Substitutions in an antibody Fv against muconolactone Delta-isomerase

The target is muconolactone Delta-isomerase: MPHEYLVNIHIQVPASLPPSELDELRRRERDTAQHLAATGHLVRLWRVPGEWANWGLWRAENETELEALLSTLPLRPFMRITVHPTGPHPSDPLATGQ

The starting Fv, with its heavy chain (HC) and light chain (LC) each numbered sequentially: VH: EVQLVESGGGLVQPGKSLKLSCEASGFDFSRANMHWVRQAPGRGLESVAYIIVVWNETKYADAVKGRFTVSRDNAKNLLFLQMNILKSEDTAMYYCARQYGNRVYWGQGTMVTVSS VL: DIQMTQSPSSLPASLGDRVTINCQASQDVNIFLNWYQQKPGKAPKLLIYYAKTLKDGVPSRFSGSGSGRDSSFTISSLESEDIGSYYCQQDWQFPLTFGPGTKLEIK

Structure prediction before any mutation:
């Protein structure tokens, strides 16, 4: 069974980055995120209001795989990332014990 | 452990129909992308049909569009491939495959032979 | 669709040889490239994923390198059980597409 991780990402790009280059990076970021979602690695994504930041629910076999997946994101060099492993909880409203 | 068991293959005449089944176990079937991949004798692997769960999409190779239908029964952990209007070029080993991220887990395959 | 090619198509080799199989994709697939071994009459067996990551239980004589459009697969010292066909496969975009295969034979 794959493990789940809550991942917090904050993005800050250099002011010197030309706007056209940033637009292309953001387009590629969206394409990569869509791939990761379609293959089942990126499960949910939530915006942090007021910041260029998000929380994501990710699936990977381990943290080594998770880091490899995160490193495919074009904006990775501009990210500060915190990873929080999670596990099944008996009070989870979505628990398979139904 | 992940298990995928295909069944329903056999010898059929051109123009006839056949329905393949794949019984899955050892994973959460309802959340898995599922694929049918075929391999003609002495040839390479070709994607035939697949289901992308997150977008609720089914897709088909051009060679089988309009003739084949993929479906799944999540309650029974079954994946199906309905094959209509079979042609000799559909002769192949048909594999059921579960996609876990960027890795594909294979069943043993079921042979379909379309011949007069 | 992303087209995959492989070279060589057939590779006769001697036990103990270092063998290399090349794979090219029609567009950049990043690290999303897999390598499979297939024995006659058997399902493909995953050896390497993410271009370079060896699947658990696969002998260390197998390795992958490259990314993007160009990847390669190497057996450092060929053993008799390595006979079979080898396929690269991309999963950057659906449909999943496969190289045409390389048939590895012992001389």
């Amino acid at each position: 069974m794959p493990h789940e991780y809550l991942v917090n990402i904050h993005i800050q790009v250099p002011a010197s980055l030309p706007p056209s280059e940033l637009d292309e990076l953001r387009r590629r970021e969206r394409d990569t995120a869509q791939h990761l979602a379609a293959t089942g690695h990126l499960v949910r994504l939530w915006r942090v209001p007021g910041e260029w930041a998000n929380w994501g629910l990710w699936r990977a076999e381990n943290e080594t795989e998770l880091e490899a997946l995160l490193s495919t994101l074009p904006l990775r060099p501009f990210m500060r990332i915190t990873v929080h492993p999670t596990g099944p909880h008996p009070s989870d409203p979505l628990a398979t014990g139904q | 452990e992940v298990q995928l068991v295909e069944s329903g293959g056999g010898l059929v005449q051109p123009g006839k129909s056949l329905k393949l089944s794949c019984e899955a176990s050892g994973f959460d079937f309802s959340r898995a992308n599922m694929h049918w991949v075929r391999q003609a004798p002495g040839r390479g692997l070709e994607s035939v049909a697949y289901i992308i769960v997150v977008w609720n999409e089914t897709k088909y190779a051009d060679a089988v569009k309009g003739r084949f239908t993929v479906s799944r029964d999540n309650a029974k952990n079954l994946l199906f491939l309905q094959m209509n209007i079979l042609k000799s070029e559909d002769t192949a080993m048909y594999y059921c495959a579960r996609q876990y991220g960027n890795r594909v887990y294979w069943g043993q395959g079921t042979m379909v032979t379309v011949s007069s | 669709d992303i087209q995959m090619t492989q070279s060589p198509s057939s590779l006769p080799a001697s036990l103990g040889d270092r063998v290399t199989i090349n794979c090219q994709a029609s567009q950049d697939v990043n690290i999303f490239l897999n390598w499979y071994q297939q024995k006659p009459g058997k399902a493909p067996k995953l050896l390497i994923y993410y271009a370079k990551t060896l699947k658990d239980g696969v002998p260390s004589r197998f390795s992958g390198s490259g990314s993007g459009r160009d990847s390669s697969f190497t057996i450092s010292s060929l053993e008799s059980e390595d006979i079979g066909s080898y396929y690269c496969q991309q999963d950057w975009q659906f449909p999943l597409t496969f190289g045409p295969g390389t048939k590895l034979e012992i001389k």

Every structure and outcome here comes from computation, and none has been tested by experiment.

1. Q: HC Trp55 rests on target Ala38, HC Gly101 shares a backbone hydrogen bond with target Thr39, and LC Gln93 has no stable contact. What follows from changing HC tryptophan 55 to phenylalanine, HC glycine 101 to leucine and LC glutamine 93 to arginine together?

A: The variant comes out ahead in the prediction and becomes the incumbent. HC Phe55 covers target Gln34 and Ala38, while LC Arg93 grazes target Asp31 and His35. HC Leu101 keeps the backbone bond and adds packing against target Pro2, Gly40 and His41. Filling that space plausibly helps, but no substitution can be credited alone.

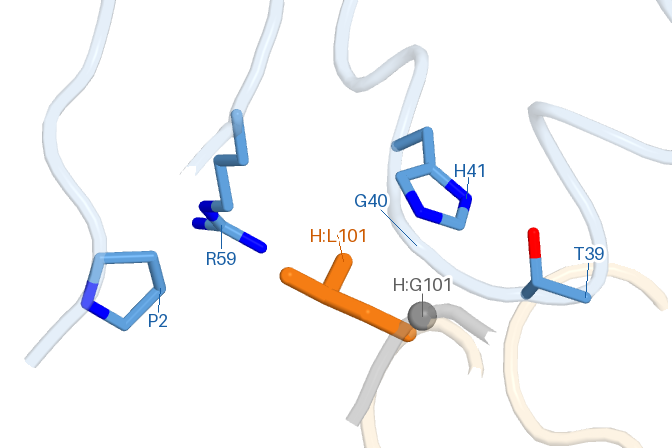
HC glycine 101 to leucine beside target Pro2, Thr39, Gly40, His41 and Arg59, with the old side chain gray, the new one orange and target residues blue. Throughout, dashed lines are the polar contacts of just the one model drawn; a bond that most other predictions lack is treated as absent in the text.

2. Q: HC Phe55, in CDR-H2, lies against target Gln34 and Ala38. What does HC phenylalanine 55 to tyrosine do?

A: It is predicted to be neutral, so the incumbent stands. Tyrosine keeps the packing and hydrogen-bonds to the backbone of target Gln34, perhaps only replacing a bond to water.

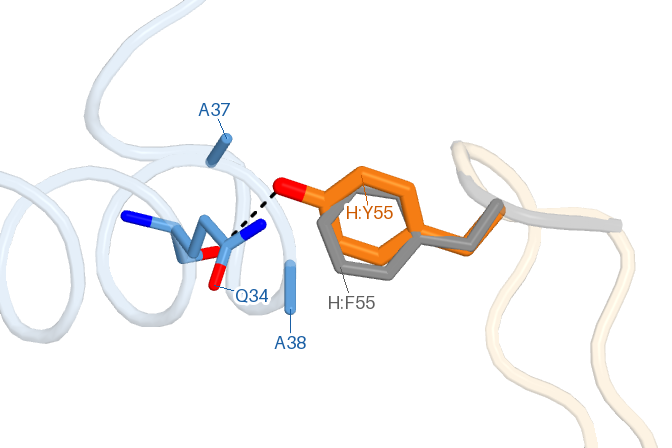
HC phenylalanine 55 to tyrosine, with target Gln34, Ala37 and Ala38.

3. Q: HC Val104, in CDR-H3, has no lasting target contact. How does HC valine 104 to isoleucine fare?

A: The prediction hardly moves, and valine stays. Isoleucine also fails to reach the target.

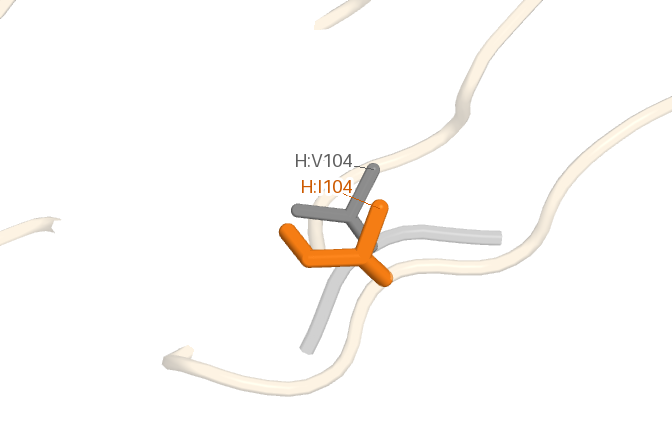
HC valine 104 to isoleucine, with no target residue near enough to draw.

4. Q: LC Asp91, in CDR-L3, hydrogen-bonds through its backbone to target His35. What about LC aspartate 91 to threonine?

A: The modelled interaction gets stronger, making this the incumbent. The backbone bond persists, and neighboring LC Trp92 gains packing on target His35. Threonine may be easier to bury here than a charged carboxylate.

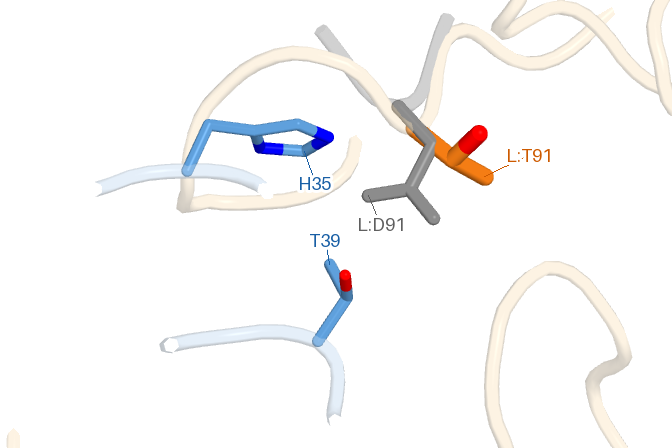
LC aspartate 91 to threonine, with target His35 and Thr39.

5. Q: HC Arg31, in CDR-H1, holds no steady contact in the incumbent. Does HC arginine 31 to tyrosine matter?

A: It is predicted to be neutral and is not kept. Tyrosine finds no partner either, and the loss of LC Phe32 packing on target Leu36 has no evident cost.

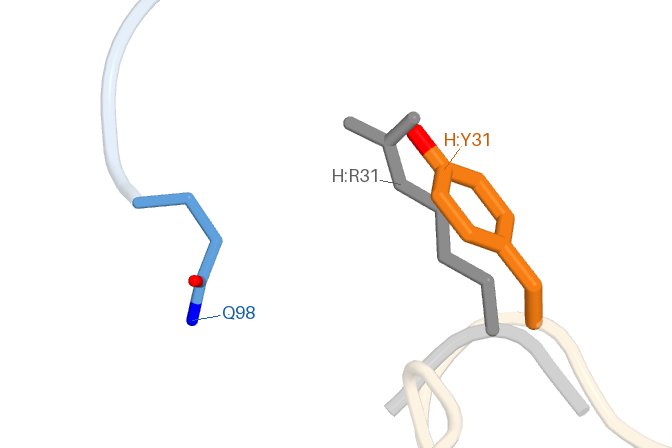
HC arginine 31 to tyrosine, with target Gln98.

6. Q: HC Phe55 still sits on target Gln34 and Ala38. What does HC phenylalanine 55 to tyrosine do with LC Thr91 in place?

A: The variant is level with the incumbent in the prediction, and phenylalanine remains. Tyrosine bonds to the target Gln34 backbone again but packs only on target Ala38. Either ring seems to serve.

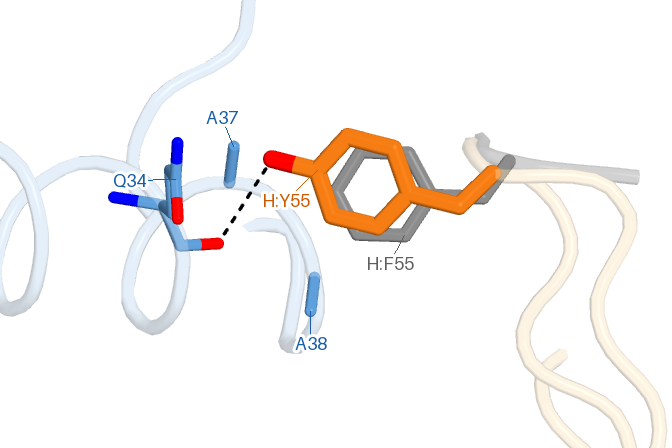
HC phenylalanine 55 to tyrosine, with target Gln34, Ala37 and Ala38.

7. Q: HC Asp28 has no regular contact, and LC Arg93 now forms a salt bridge with target Asp31. HC Leu101 bonds to the target Thr39 backbone and lies against target Gly40, His41 and Arg59. How do HC aspartate 28 to asparagine, HC leucine 101 to tyrosine and LC arginine 93 to leucine fare together?

A: The result is a far poorer predicted binder and is dropped. HC Asn28 and LC Leu93 make no steady contact, so the salt bridge is gone. HC Tyr101 keeps the packing and adds target Pro2, but loses the backbone bond. Its ring may push the loop off target Thr39, though the combination leaves the cause uncertain.

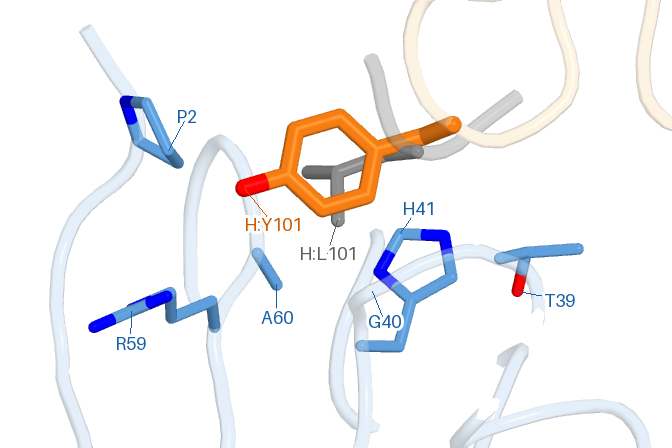
HC leucine 101 to tyrosine, with target Pro2, Thr39, Gly40, His41, Arg59 and Ala60.

8. Q: HC Asp28 is off the interface. In CDR-L1, LC Asn30 touches target Thr72, and LC Phe32 spans target His35, Leu36, Leu69 and Thr72. What comes of HC aspartate 28 to tyrosine, LC asparagine 30 to glycine and LC phenylalanine 32 to glycine?

A: The variant comes out behind in the prediction, and the incumbent stays. HC Tyr28 only brushes target Gln98, both glycines lose contact, and LC Thr91 and LC Trp92 lose their backbone bonds to target His35. Removing the ring probably leaves a gap against the target helices, although its effect is not isolated.

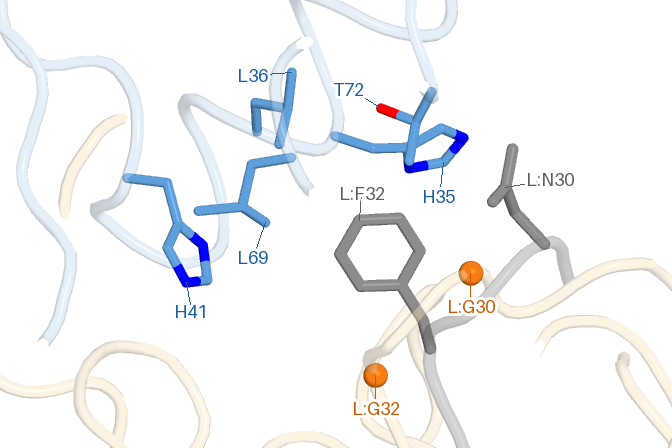
LC phenylalanine 32 to glycine and LC asparagine 30 to glycine, with target His35, Leu36, His41, Leu69 and Thr72.

9. Q: LC Arg93 pairs with target Asp31. What happens on reverting LC arginine 93 to glutamine?

A: Predicted binding is about unchanged, and arginine is retained. Glutamine merely skims target His35. The salt bridge thus looks dispensable, and its loss alone is unlikely to explain variant 7.

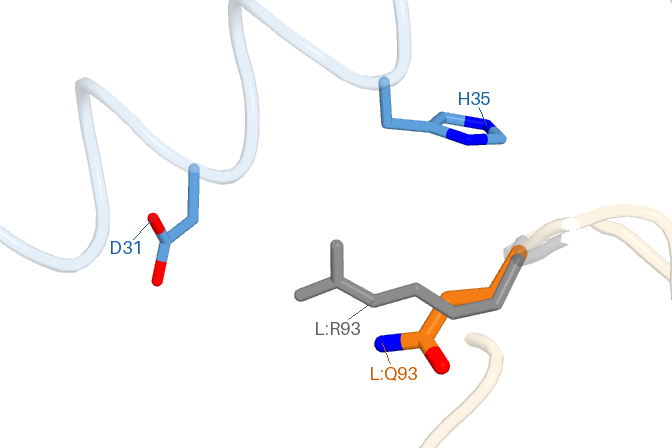
LC arginine 93 to glutamine, with target Asp31 and His35.

10. Q: Framework residue LC Tyr49 hydrogen-bonds to target Glu65. What is the effect of LC tyrosine 49 to aspartate?

A: The substitution is predicted to be neutral and is set aside. Aspartate puts a negative charge near target Glu65, but HC Arg103 gains a salt bridge to that glutamate, possibly offsetting the repulsion.

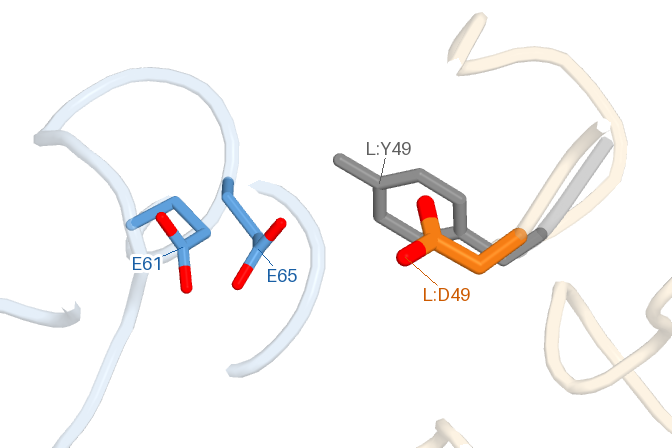
LC tyrosine 49 to aspartate, with target Glu61 and Glu65.

11. Q: Given that same bond to target Glu65, how does LC tyrosine 49 to phenylalanine compare?

A: It ties with the incumbent in the prediction, so tyrosine stays. Phenylalanine lacks the hydroxyl and leans on target Glu61 instead. The hydrogen bond appears to contribute little.

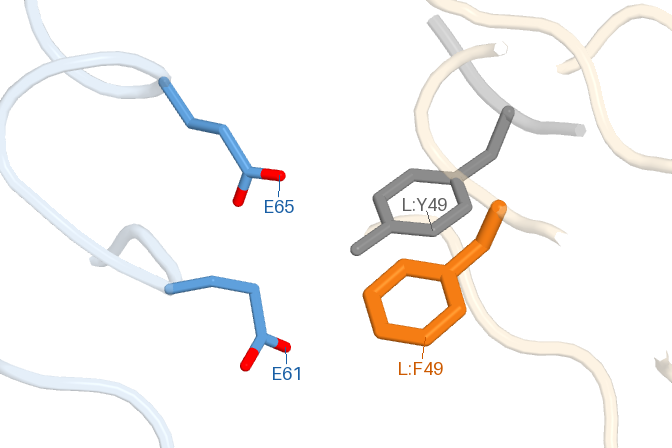
LC tyrosine 49 to phenylalanine, with target Glu61 and Glu65.

12. Q: LC Ile31, in CDR-L1, nestles against target Ala68 and Thr72. What does LC isoleucine 31 to lysine do?

A: The modelled interaction gets much weaker, and the variant is discarded. Lysine holds no contact, LC Phe32 leaves target Leu36, and LC Tyr50 loses target His41. This helical surface likely suits a compact hydrophobic group better than a flexible, charged one.

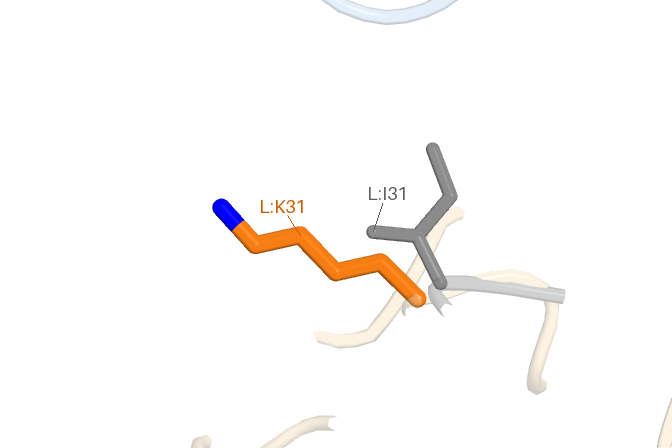
LC isoleucine 31 to lysine, with the old binder overlaid on the new pose and no target residue near enough to draw.

13. Q: HC Gln99, in CDR-H3, lightly touches target Thr39. What about HC glutamine 99 to glutamate?

A: This is predicted to be beneficial and gives the new incumbent. Glutamate packs against target Thr39, HC Asn102 hydrogen-bonds to that threonine, and HC Tyr100 bonds to target Arg59, while HC Arg103 loses its salt bridge to target Glu61. The added charge may reorganize the loop.

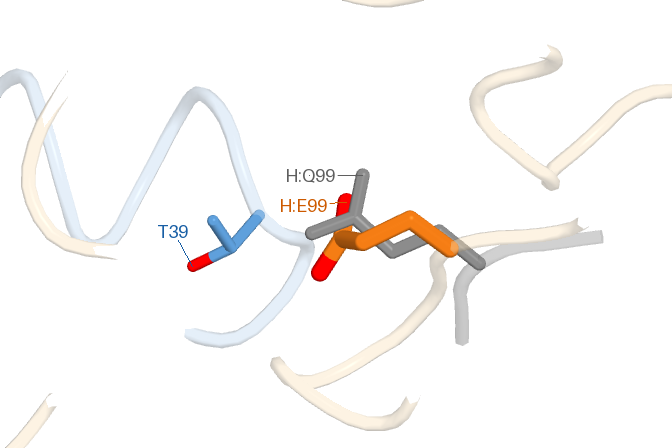
HC glutamine 99 to glutamate, with target Thr39.

14. Q: HC Val54 grazes target Ala37 and Ala38, HC Phe55 covers target Gln34 and Ala38, and LC Arg93 pairs with target Asp31. What follows from HC valine 54 to leucine, HC phenylalanine 55 to isoleucine and LC arginine 93 to tyrosine?

A: The variant falls far behind in the prediction and is not kept. HC Leu54 packs on both alanines, but HC Ile55 loses the target and LC Tyr93 only skims target His35. HC Glu99 and HC Asn102 also lose contacts with target Thr39. Since the salt bridge was dispensable earlier, the missing HC Phe55 ring is a plausible but unproven cause.

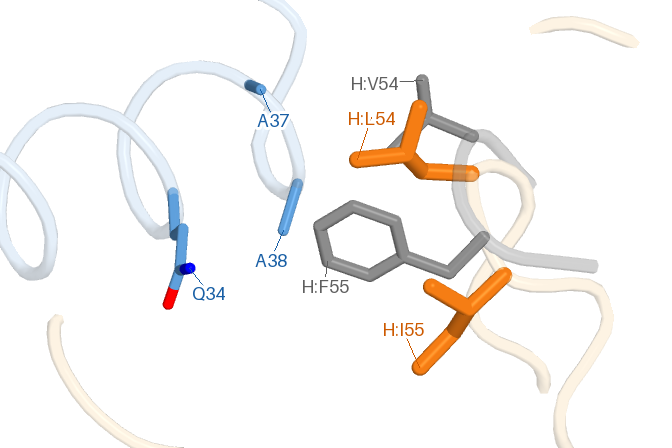
HC valine 54 to leucine and HC phenylalanine 55 to isoleucine, with target Gln34, Ala37 and Ala38.

15. Q: HC Glu99 rests against target Thr39. How does HC glutamate 99 to aspartate fare?

A: It yields a better predicted binder, which becomes the incumbent. Aspartate has no steady target contact, and the hydrogen bonds gained in variant 13 disappear. However, HC Arg103 regains target Glu61, LC Ile31 packs on target Ala68, and LC Tyr50 packs on target His41. Both acids help, so the benefit may lie in charge or loop shape rather than in touching target Thr39.

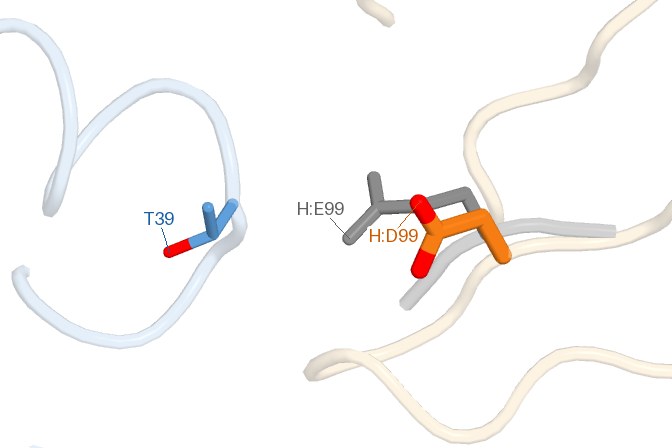
HC glutamate 99 to aspartate, with target Thr39.

16. Q: LC Phe32 lies across target His35, Leu36 and Thr72. What does LC phenylalanine 32 to arginine do?

A: It is predicted to be strongly deleterious and is rejected. The complex cannot be placed with confidence, so no new contacts can be described. Burying a charge on this largely nonpolar patch is probably costly.

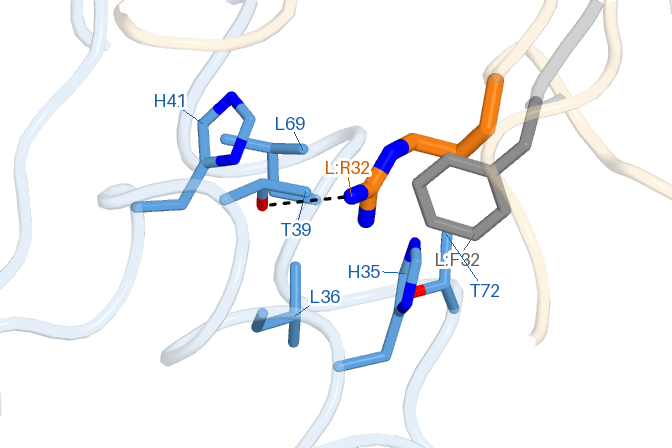
LC phenylalanine 32 to arginine, with target His35, Leu36, Thr39, His41, Leu69 and Thr72.

17. Q: LC Tyr49 now only brushes target Glu65. What does LC tyrosine 49 to phenylalanine do in this setting?

A: The prediction is essentially unchanged, as is the incumbent. Phenylalanine makes the same faint contact, consistent with a peripheral position.

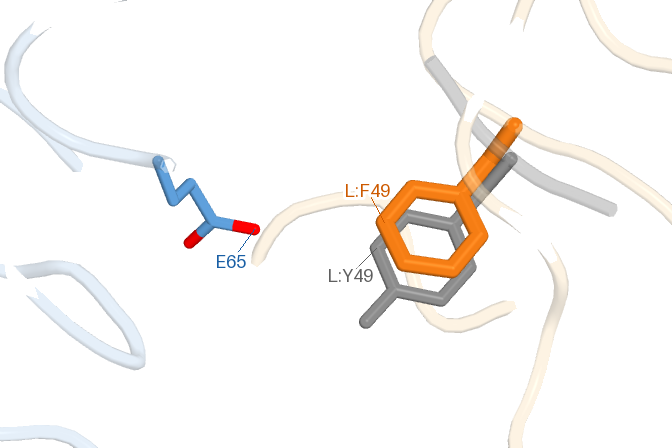
LC tyrosine 49 to phenylalanine, with target Glu65.

18. Q: LC Phe32 contacts target His35, Leu36 and Thr72. How does LC phenylalanine 32 to tryptophan compare?

A: The two are about even in the prediction, so phenylalanine stays. Tryptophan also reaches target His41 and Leu69, but LC Ile31 loses target Ala68. The site seems to accept a larger ring without rewarding it.

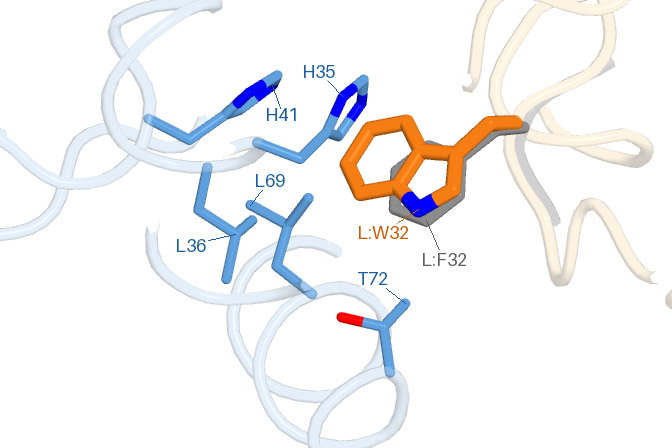
LC phenylalanine 32 to tryptophan, with target His35, Leu36, His41, Leu69 and Thr72.

The best design overall is variant 15, which carries HC Phe55, HC Asp99, HC Leu101, LC Thr91 and LC Arg93. It is a far better predicted binder than the start, and its interface is modelled with confidence.

Its sequence is: VH: EVQLVESGGGLVQPGKSLKLSCEASGFDFSRANMHWVRQAPGRGLESVAYIIVVFNETKYADAVKGRFTVSRDNAKNLLFLQMNILKSEDTAMYYCARDYLNRVYWGQGTMVTVSS VL: DIQMTQSPSSLPASLGDRVTINCQASQDVNIFLNWYQQKPGKAPKLLIYYAKTLKDGVPSRFSGSGSGRDSSFTISSLESEDIGSYYCQQTWRFPLTFGPGTKLEIK

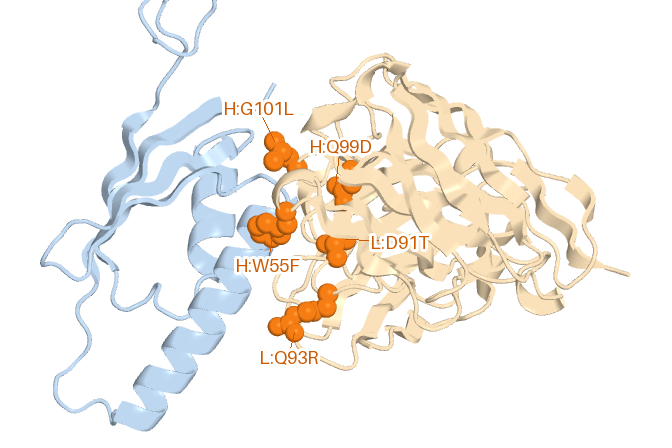
The whole final complex, with the target pale blue, the binder pale orange and side chains that differ from the start as orange spheres.

The predictions favor hydrophobic and aromatic coverage of the target's helices: LC Ile31 on target Ala68 and Thr72, a ring at LC position 32 over target His35 and Leu36, and probably another at HC position 55 over target Gln34 and Ala38. HC Leu101 fills the space by target Pro2, Gly40 and His41. Around these, LC Trp92 holds target His35, LC Tyr50 holds target His41, and HC Arg103 pairs with target Glu61 and Glu65, though none of these three was varied.

The predictions also favor threonine over aspartate at LC position 91 and an acid, preferably aspartate, at HC position 99. LC positions 49 and 93 tolerate the single substitutions tried, and extra polar bonds at the edge bring little. They argue against positive charge at LC positions 31 and 32 and, less certainly, against removing the LC Phe32 or HC Phe55 rings or enlarging HC Leu101 to tyrosine.